The target was the quinol monooxygenase YgiN from Microbacteriaceae.

Target sequence: MTLRHVVTWTFAEPDPAARMRQLLEFKALLDALPPVIPEILALEVGINELYPDANWHITLVSEFADQAALERYQVHPAHKAVIEHNRGRTSGRAAVDFTVA

Starting antibody Fv, with heavy (HC) and light (LC) chains each numbered sequentially: VH: EVQLVQSGAEVKKPGASVKVSCKASGYTSDYDLIHWVRQAPGQGLEWIGGILPGSEVTKYRQKFQGRVTMTADTSTSTVYMELSSLRSEDTAVYYCARTTVYYEGGRLTALIDVWGQGTLVTVSS VL: DVQVTQSPSSLSASVGDRVTITCRSSQSKSRLKSKTFLSWYLHKPGKAPQLLIYEVSNRLSGVPDRFSGSGSGTDFTLTISSLQPEDFATYYCMQHGARRLTFGQGTKVEIK

Co-folded model of the target and the binder:
Amino acid sequence: MTLRHVVTWTFAEPDPAARMRQLLEFKALLDALPPVIPEILALEVGINELYPDANWHITLVSEFADQAALERYQVHPAHKAVIEHNRGRTSGRAAVDFTVA
Amino acid sequence: EVQLVQSGAEVKKPGASVKVSCKASGYTSDYDLIHWVRQAPGQGLEWIGGILPGSEVTKYRQKFQGRVTMTADTSTSTVYMELSSLRSEDTAVYYCARTTVYYEGGRLTALIDVWGQGTLVTVSS
Amino acid sequence: DVQVTQSPSSLSASVGDRVTITCRSSQSKSRLKSKTFLSWYLHKPGKAPQLLIYEVSNRLSGVPDRFSGSGSGTDFTLTISSLQPEDFATYYCMQHGARRLTFGQGTKVEIK
Repeated sequence: MTLRHVVTWTFAEPDPAARMRQLLEFKALLDALPPVIPEILALEVGINELYPDANWHITLVSEFADQAALERYQVHPAHKAVIEHNRGRTSGRAAVDFTVA
Repeated sequence: EVQLVQSGAEVKKPGASVKVSCKASGYTSDYDLIHWVRQAPGQGLEWIGGILPGSEVTKYRQKFQGRVTMTADTSTSTVYMELSSLRSEDTAVYYCARTTVYYEGGRLTALIDVWGQGTLVTVSS
Repeated sequence: DVQVTQSPSSLSASVGDRVTITCRSSQSKSRLKSKTFLSWYLHKPGKAPQLLIYEVSNRLSGVPDRFSGSGSGTDFTLTISSLQPEDFATYYCMQHGARRLTFGQGTKVEIK
């Protein structure tokens, strides 16, 4: 059994081109975490491609061994650096954590 | 400026265990992932596994699962790799290597660019 | 269960030759597709491996510009534009992924 950690964000930037640059930057930073944070069993980042007026902007789908592993990931300096880099850019965050077989 | 210094060569008999140390000099981080890689005579480089020293979270190549144990002593900036049930094919030079994380220009880059000098382990009857 | 295959396993060349080494990674069948990063190493007997190229095409500081990397997807190339005497060595590609490192089997570059 493993823990699935799903987070989705909206970004505050109103200009779509400028927002896309921010989204691509955030994706690149998140994509670089698995090589340095061994707690990450899998991680995939998706930027929204459909229903731009209704859907949120970007999502992270990740997997961890358990809650303790997720908590170590959250305090890891590389993760903190990514979150700090993104500070002030996001306008919403939603998360769901659930167990998978 | 960071250097990794490994323990000296070992000669072991089949069935024994070996424990190789890797000490970081200069300042270190409990979050610098340390990998172990070996090269047997006439063979290529082979990844064994890695350890995050602060949490001691490990990842092992499936081939070594059950025979390898990696540990860390953060008070001495040292990680250890122990390989048990040695066979002649475990004769190799064993390296430790550190992941260096660079954050620049809005990018995060992870490199494995700092390597220990290698430790020859010979398994012979 | 990702595999990384290099070609050729060995080659003979003269100083000044252009040398090309290829690396192919297998695609993961995992439900989640974490990004992987490809690097190139040089290795000489009695010495530790030396990083040359990281993230496909970036030269590590201090690596001569005769070394270049390219590729995308599953196919990658290391090129040495004009082989020098110090370049006779074994070269490895390495895939740096979420759960593991995977080395190619190596390409030995020998003097003709």

All structures here were modeled, so every effect on binding is a prediction rather than a measurement.

## Design 1: HC 57 and LC 32

The starting sequence, the first baseline, received HC Val57→Ile and LC Leu32→Phe. The valine had rested on target Pro38 and Glu39, the leucine on target Ala42, Val61 and Ser62. Predicted affinity fell. The complex could not be modeled reliably, so contacts could not explain the loss, and neither larger side chain could be singled out.

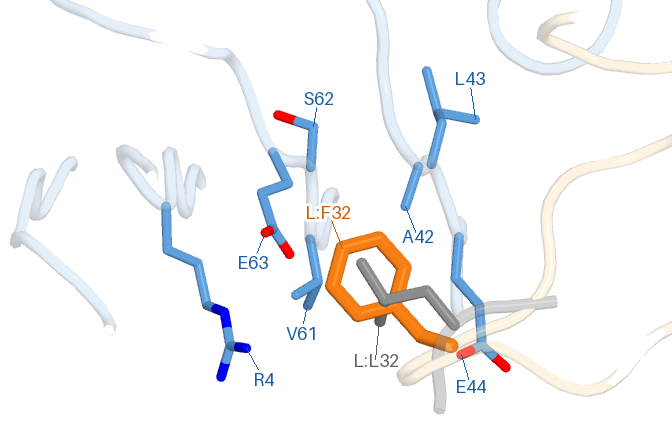
LC Leu32→Phe, with the old side chain gray, the new one orange, and target residues including Ala42, Val61 and Ser62 blue. The close-ups each come from a single predicted structure, whose polar contacts are dashed; the text counts only contacts that most of the models share.

## Design 2: HC 105

HC Gly105→Pro replaced a CDR-H3 residue that had no lasting contact with the target. Computed binding went up sharply, and this became the baseline. The proline only grazed target Glu25 and His85, but the backbones of HC Gly106 and LC Lys33 gained hydrogen bonds to target His85 and Glu44, respectively. Proline restricts backbone rotation and probably helped by shaping the loop.

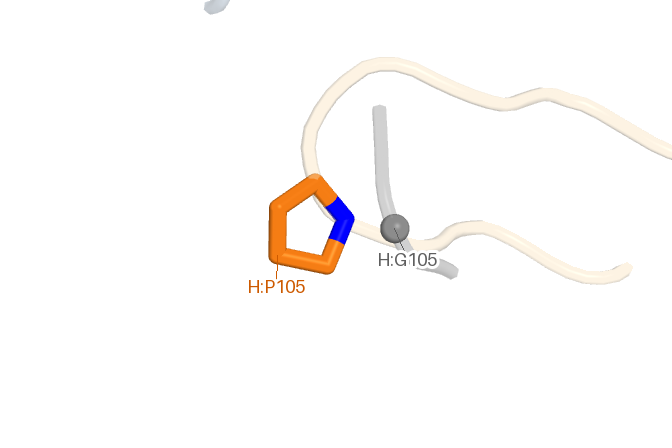
HC Gly105→Pro, with no target residue near enough to draw.

## Design 3: LC 96 and LC 99

LC His96→Ala and LC Arg99→Trp were combined in CDR-L3. The histidine had lain against target Pro35 and hydrogen-bonded to its backbone, while the arginine had touched target Leu41. Predicted binding was greatly reduced. The antibody adopted a different pose, with the alanine making no stable contact and the tryptophan meeting target Ala28 and Leu24, whose backbone it bonded. Either the lost anchor or the added bulk may have driven the shift.

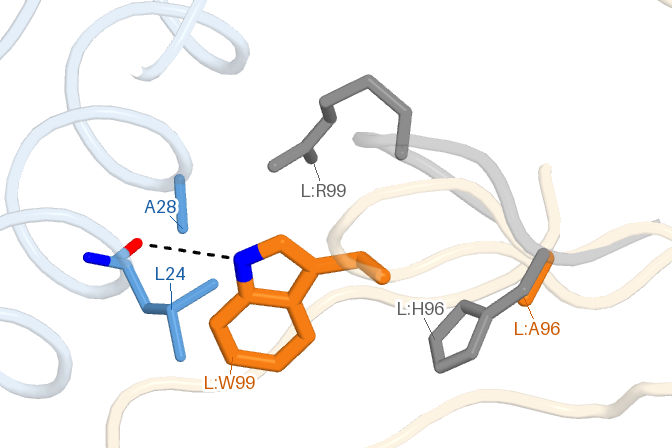
LC His96→Ala and LC Arg99→Trp with target Leu24 and Ala28, the old binder overlaid on the new pose.

## Design 4: HC 52

HC Leu52→Glu put a charge in CDR-H2 where leucine had contacted target Pro38. Predicted affinity rose, and the substitution was kept. Glutamate still touched Pro38 and added a hydrogen bond to target His76. That bond apparently outweighed both the nearby negative charge of target Glu39 and the loss of the bond from LC His96 to target Pro35.

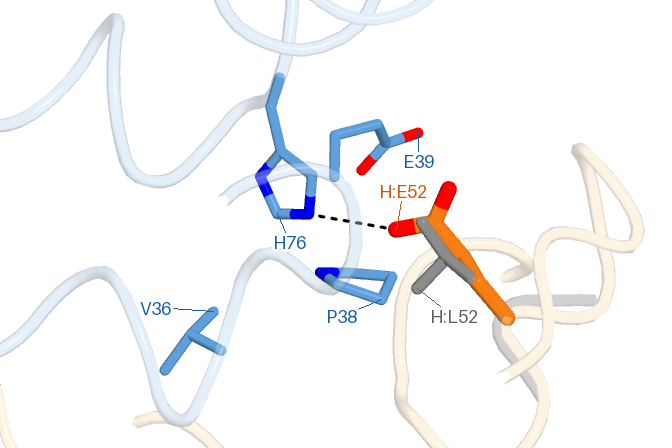
HC Leu52→Glu beside target Val36, Pro38, Glu39 and His76.

## Design 5: HC 108

HC Leu108→Arg altered a CDR-H3 side chain seated on target Ala32 and Ala78. Computed binding dropped steeply. Arginine touched target Leu29 instead, HC Gly106 lost its bond to target His85, and LC Phe37 left target Asp31. The nonpolar patch formed by the two alanines probably could not accommodate a long, charged residue.

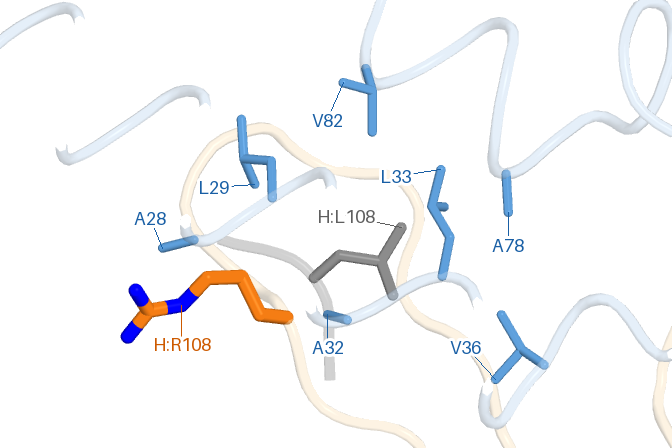
HC Leu108→Arg among target residues including Leu29, Ala32 and Ala78.

## Design 6: LC 34

LC Ser34→Phe exchanged a CDR-L1 serine that had hydrogen-bonded to the backbone of target Leu43. Predicted binding was reduced. The ring lay against target Pro34, Leu41, Ala42 and Leu43 but could not form that bond. LC Lys33 also lost its bond to target Glu44, and HC Val57 and LC Leu32 lost some packing. Added nonpolar surface seemed a poor trade for well-placed hydrogen bonds.

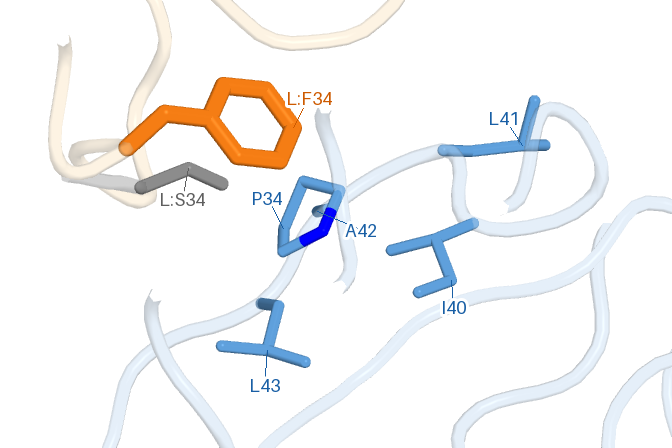
LC Ser34→Phe with target Pro34 and Ile40 through Leu43.

## Design 7: LC 35 and LC 96

LC Lys35→Met and LC His96→Tyr changed residues resting on target Asp31 and Pro35, respectively. Predicted affinity went down. Both replacements kept the same partners, so the contacts offered no clear explanation. Removing a positive charge beside Asp31 may have mattered, but that effect was not isolated.

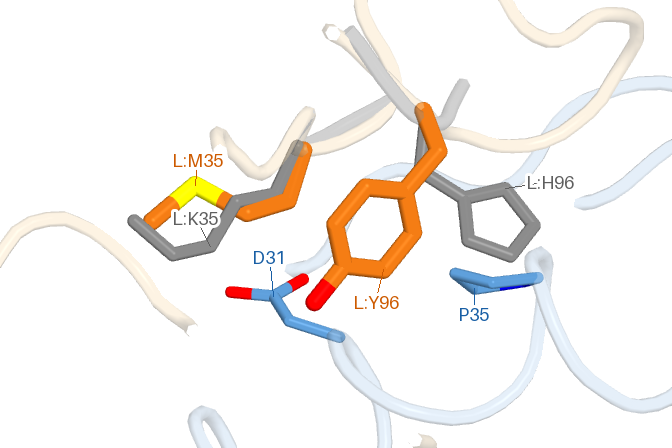
LC Lys35→Met and LC His96→Tyr with target Asp31 and Pro35.

## Design 8: HC 106 and LC 34

HC Gly106→Arg was paired with LC Ser34→Tyr. The glycine backbone had bonded to target His85, and the serine to the backbone of target Leu43. A large fall in predicted affinity followed. Arginine formed a salt bridge with target Glu25, and the HC Pro105 backbone took up a bond to His85, but tyrosine merely brushed Leu43, and LC Leu32 and LC Phe37 lost some packing. A ring may again have disturbed CDR-L1, though losing glycine's flexibility could also have contributed.

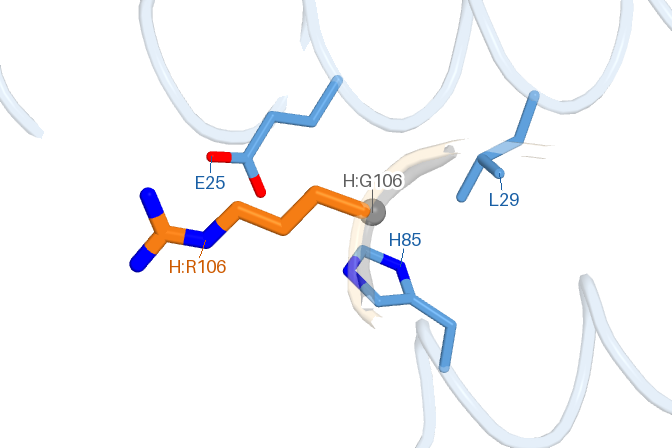
HC Gly106→Arg near target Glu25, Leu29 and His85.

## Design 9: HC 103

HC Tyr103→Phe removed the hydroxyl from a ring lying on target Ala78 and Ala81. Predicted binding was essentially unchanged, and tyrosine stayed. Phenylalanine contacted target Leu29, Ala81 and His85, while HC Leu108 lost touch with Ala78. The hydroxyl appeared dispensable on this largely nonpolar, helical surface.

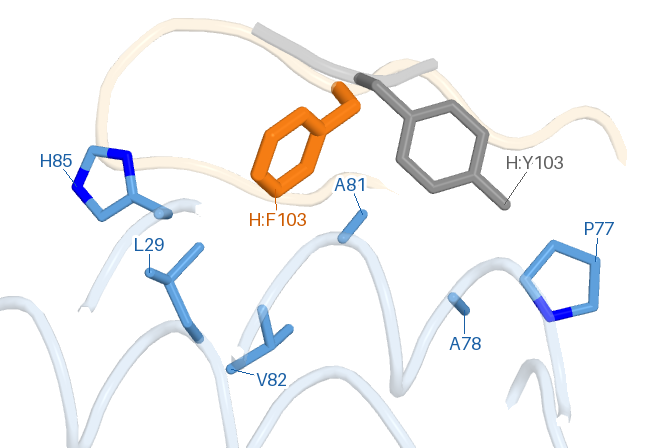
HC Tyr103→Phe with target residues including Leu29, Ala78, Ala81 and His85.

## Design 10: HC 101 and LC 32

HC Val101→Asn accompanied LC Leu32→Ile. The valine had touched target Val36, and the leucine target Ala42, Val61 and Ser62. Computed binding went down markedly. Asparagine stayed on Val36, whereas isoleucine settled on target Pro34, Leu41 and Ala42. Despite new packing elsewhere, LC Lys33 and LC Ser34 lost their hydrogen bonds to the target. Both a polar amide against Val36 and a displaced CDR-L1 were plausible causes.

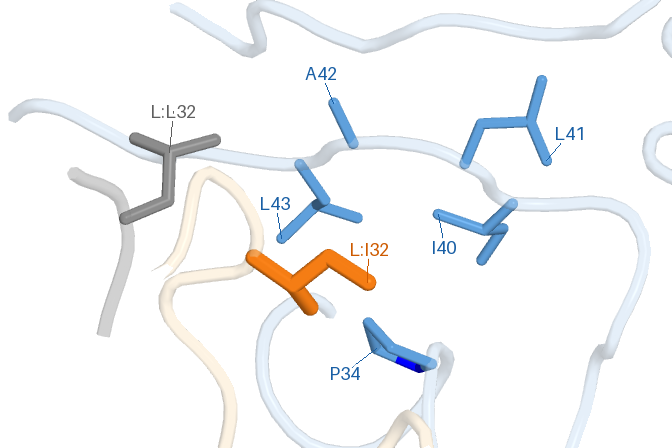
LC Leu32→Ile with target Pro34 and Ile40 through Leu43, the old binder overlaid on the new pose.

## Design 11: HC 31

HC Tyr31→His changed the CDR-H1 ring facing target His76 and Pro77. Predicted affinity held steady, and the baseline stood. Histidine met the same two residues, suggesting that either flat ring could cover this spot.

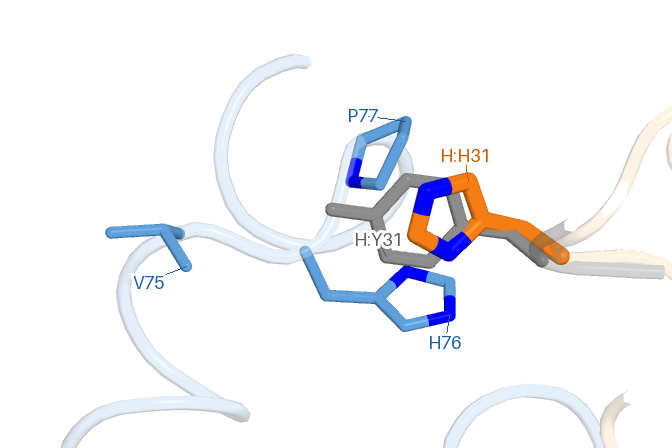
HC Tyr31→His beside target Val75, His76 and Pro77.

## Design 12: LC 99

LC Arg99→Ala shortened the side chain that had reached target Leu41. Predicted binding was improved, giving a new baseline. Alanine touched target Pro38, its backbone bonded to that of target Pro34, and LC His96 regained its bond to target Pro35. The small residue probably let CDR-L3 settle closer to this proline-rich loop.

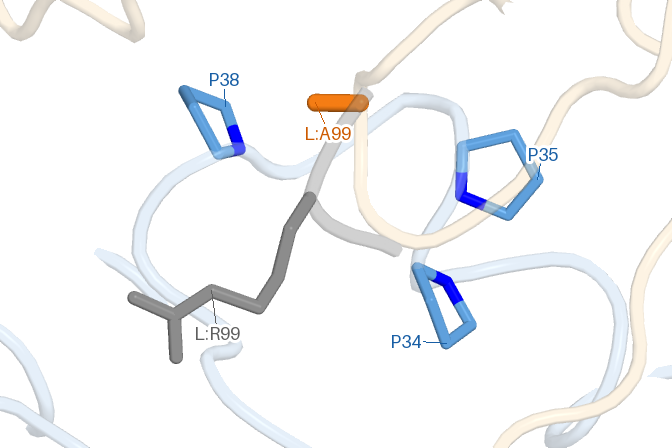
LC Arg99→Ala with target Pro34, Pro35 and Pro38, the old binder overlaid on the new pose.

## Design 13: HC 107

HC Arg107→Lys exchanged basic residues at a position that had only skimmed target Leu29. Computed binding stayed about level, so arginine was retained. Lysine made the same marginal contact, as expected of a side chain contributing little to the interface.

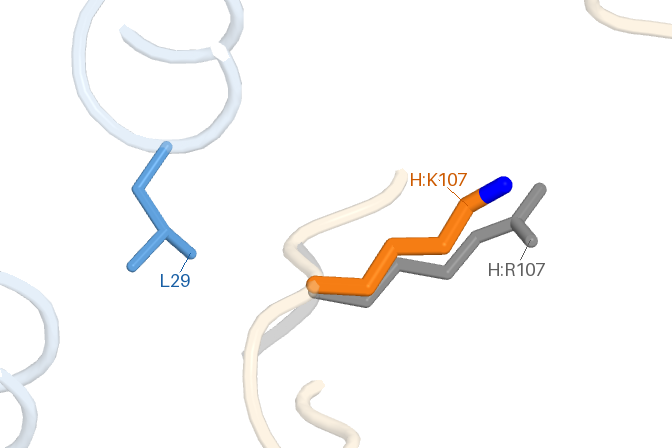
HC Arg107→Lys near target Leu29.

## Design 14: HC 52

HC Glu52→Tyr replaced the glutamate that had touched target Pro38 and bonded to His76 while lying near Glu39. Predicted affinity fell sharply. Tyrosine contacted Pro38 and His76 without a hydrogen bond, and HC Leu33 came away from target Val36 and Pro38. Any relief from charge repulsion was apparently outweighed by the missing bond and the ring's bulk.

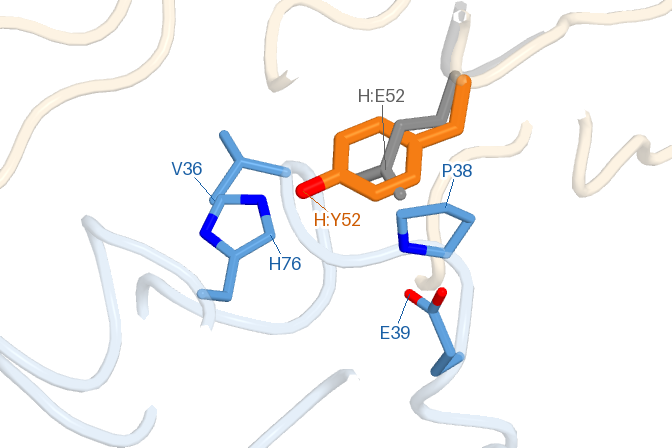
HC Glu52→Tyr beside target Val36, Pro38, Glu39 and His76.

## Design 15: HC 103

HC Tyr103→Met put a flexible chain in place of the ring on target Ala78 and Ala81. There was no appreciable change in predicted binding, and tyrosine again remained. Methionine kept only the Ala81 contact. Taken with the phenylalanine variant, this suggested that a sizable hydrophobic group sufficed, whether aromatic or not.

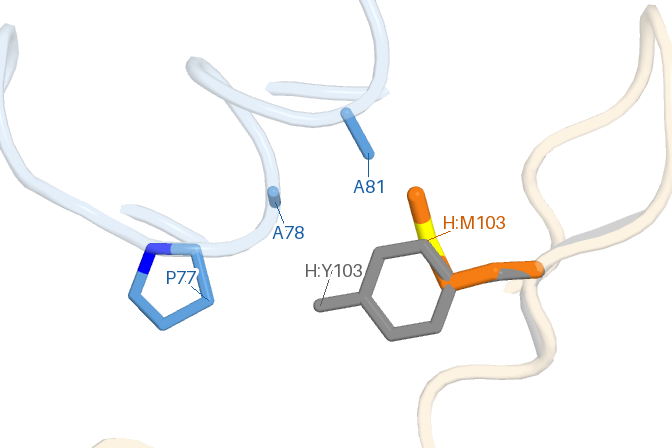
HC Tyr103→Met with target Pro77, Ala78 and Ala81.

## Design 16: LC 34 and LC 96

LC Ser34→Thr was combined with LC His96→Asn. The serine had touched target Pro34 and bonded to the Leu43 backbone, while the histidine had both touched and bonded to target Pro35. Computed binding went up, and both substitutions entered the baseline. Threonine preserved the serine's interactions, and asparagine stayed on Pro35 without the bond. LC Ala99 shifted to Pro35, giving up its Pro34 bond and Pro38 contact. Unlike the aromatic replacements, threonine kept a hydroxyl close to the main chain, but the contacts did not explain the gain, and neither substitution could be credited alone.

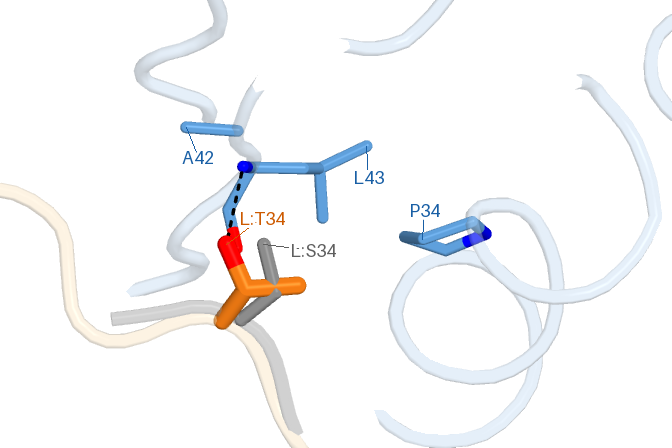
LC Ser34→Thr with target Pro34, Ala42 and Leu43.

## Design 17: LC 96

LC Asn96→Asp turned the amide resting on target Pro35 into a carboxylate. Predicted affinity was much the same, and asparagine was kept. Aspartate also lay on Pro35, so shape may have mattered more than charge here.

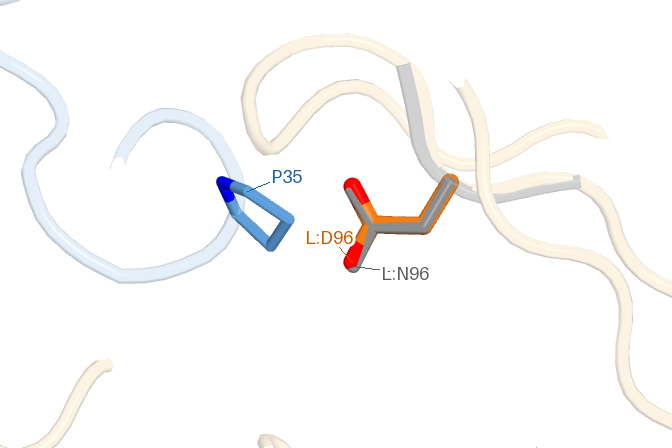
LC Asn96→Asp beside target Pro35.

## The final baseline

Design 16 ranked best overall, with predicted binding far stronger than at the start. It carried HC Leu52→Glu, HC Gly105→Pro, LC Ser34→Thr, LC His96→Asn and LC Arg99→Ala.

Final sequence: VH: EVQLVQSGAEVKKPGASVKVSCKASGYTSDYDLIHWVRQAPGQGLEWIGGIEPGSEVTKYRQKFQGRVTMTADTSTSTVYMELSSLRSEDTAVYYCARTTVYYEPGRLTALIDVWGQGTLVTVSS VL: DVQVTQSPSSLSASVGDRVTITCRSSQSKSRLKTKTFLSWYLHKPGKAPQLLIYEVSNRLSGVPDRFSGSGSGTDFTLTISSLQPEDFATYYCMQNGAARLTFGQGTKVEIK

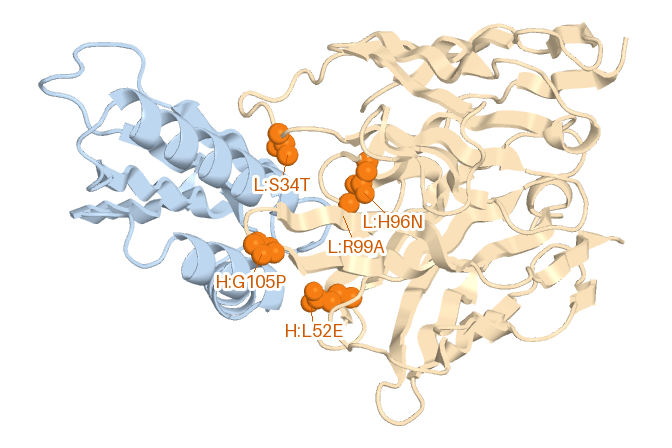
The final complex, with the target pale blue, the binder pale orange, and side chains that differ from the start as orange spheres.

## What the predictions favored

The confidently modeled interface centered on the target loop from Pro34 to Ile40. HC Leu33, Val57 and Val101 and LC Phe37 supplied nonpolar packing there, while HC Lys59 bonded to its backbone. Around this loop, the predictions favored a small residue at LC 99 and a glutamate at HC 52 able to bond to target His76. A compact asparagine or aspartate served at LC 96.

On the target's helices, they favored proline at HC 105, with the HC Gly106 backbone bonded to target His85, and nonpolar leucine at HC 108. HC 103 accepted several large hydrophobic residues, HC 31 either ring tried, and HC 107 either basic residue. Along the target's strands, the preferred arrangement had leucine at LC 32, a backbone bond from LC Lys33 to target Glu44, and a small hydroxyl residue at LC 34 bonding to target Leu43.

The predictions argued against arginine at HC 108 and aromatic bulk at HC 52 or LC 34. Less certainly, since these were tested only in pairs, they disfavored tryptophan at LC 99 and replacing LC Leu32, LC Lys35, HC Val101 or HC Gly106. New packing was generally a poor exchange for the hydrogen bonds to target Leu43, Glu44, His76 and His85.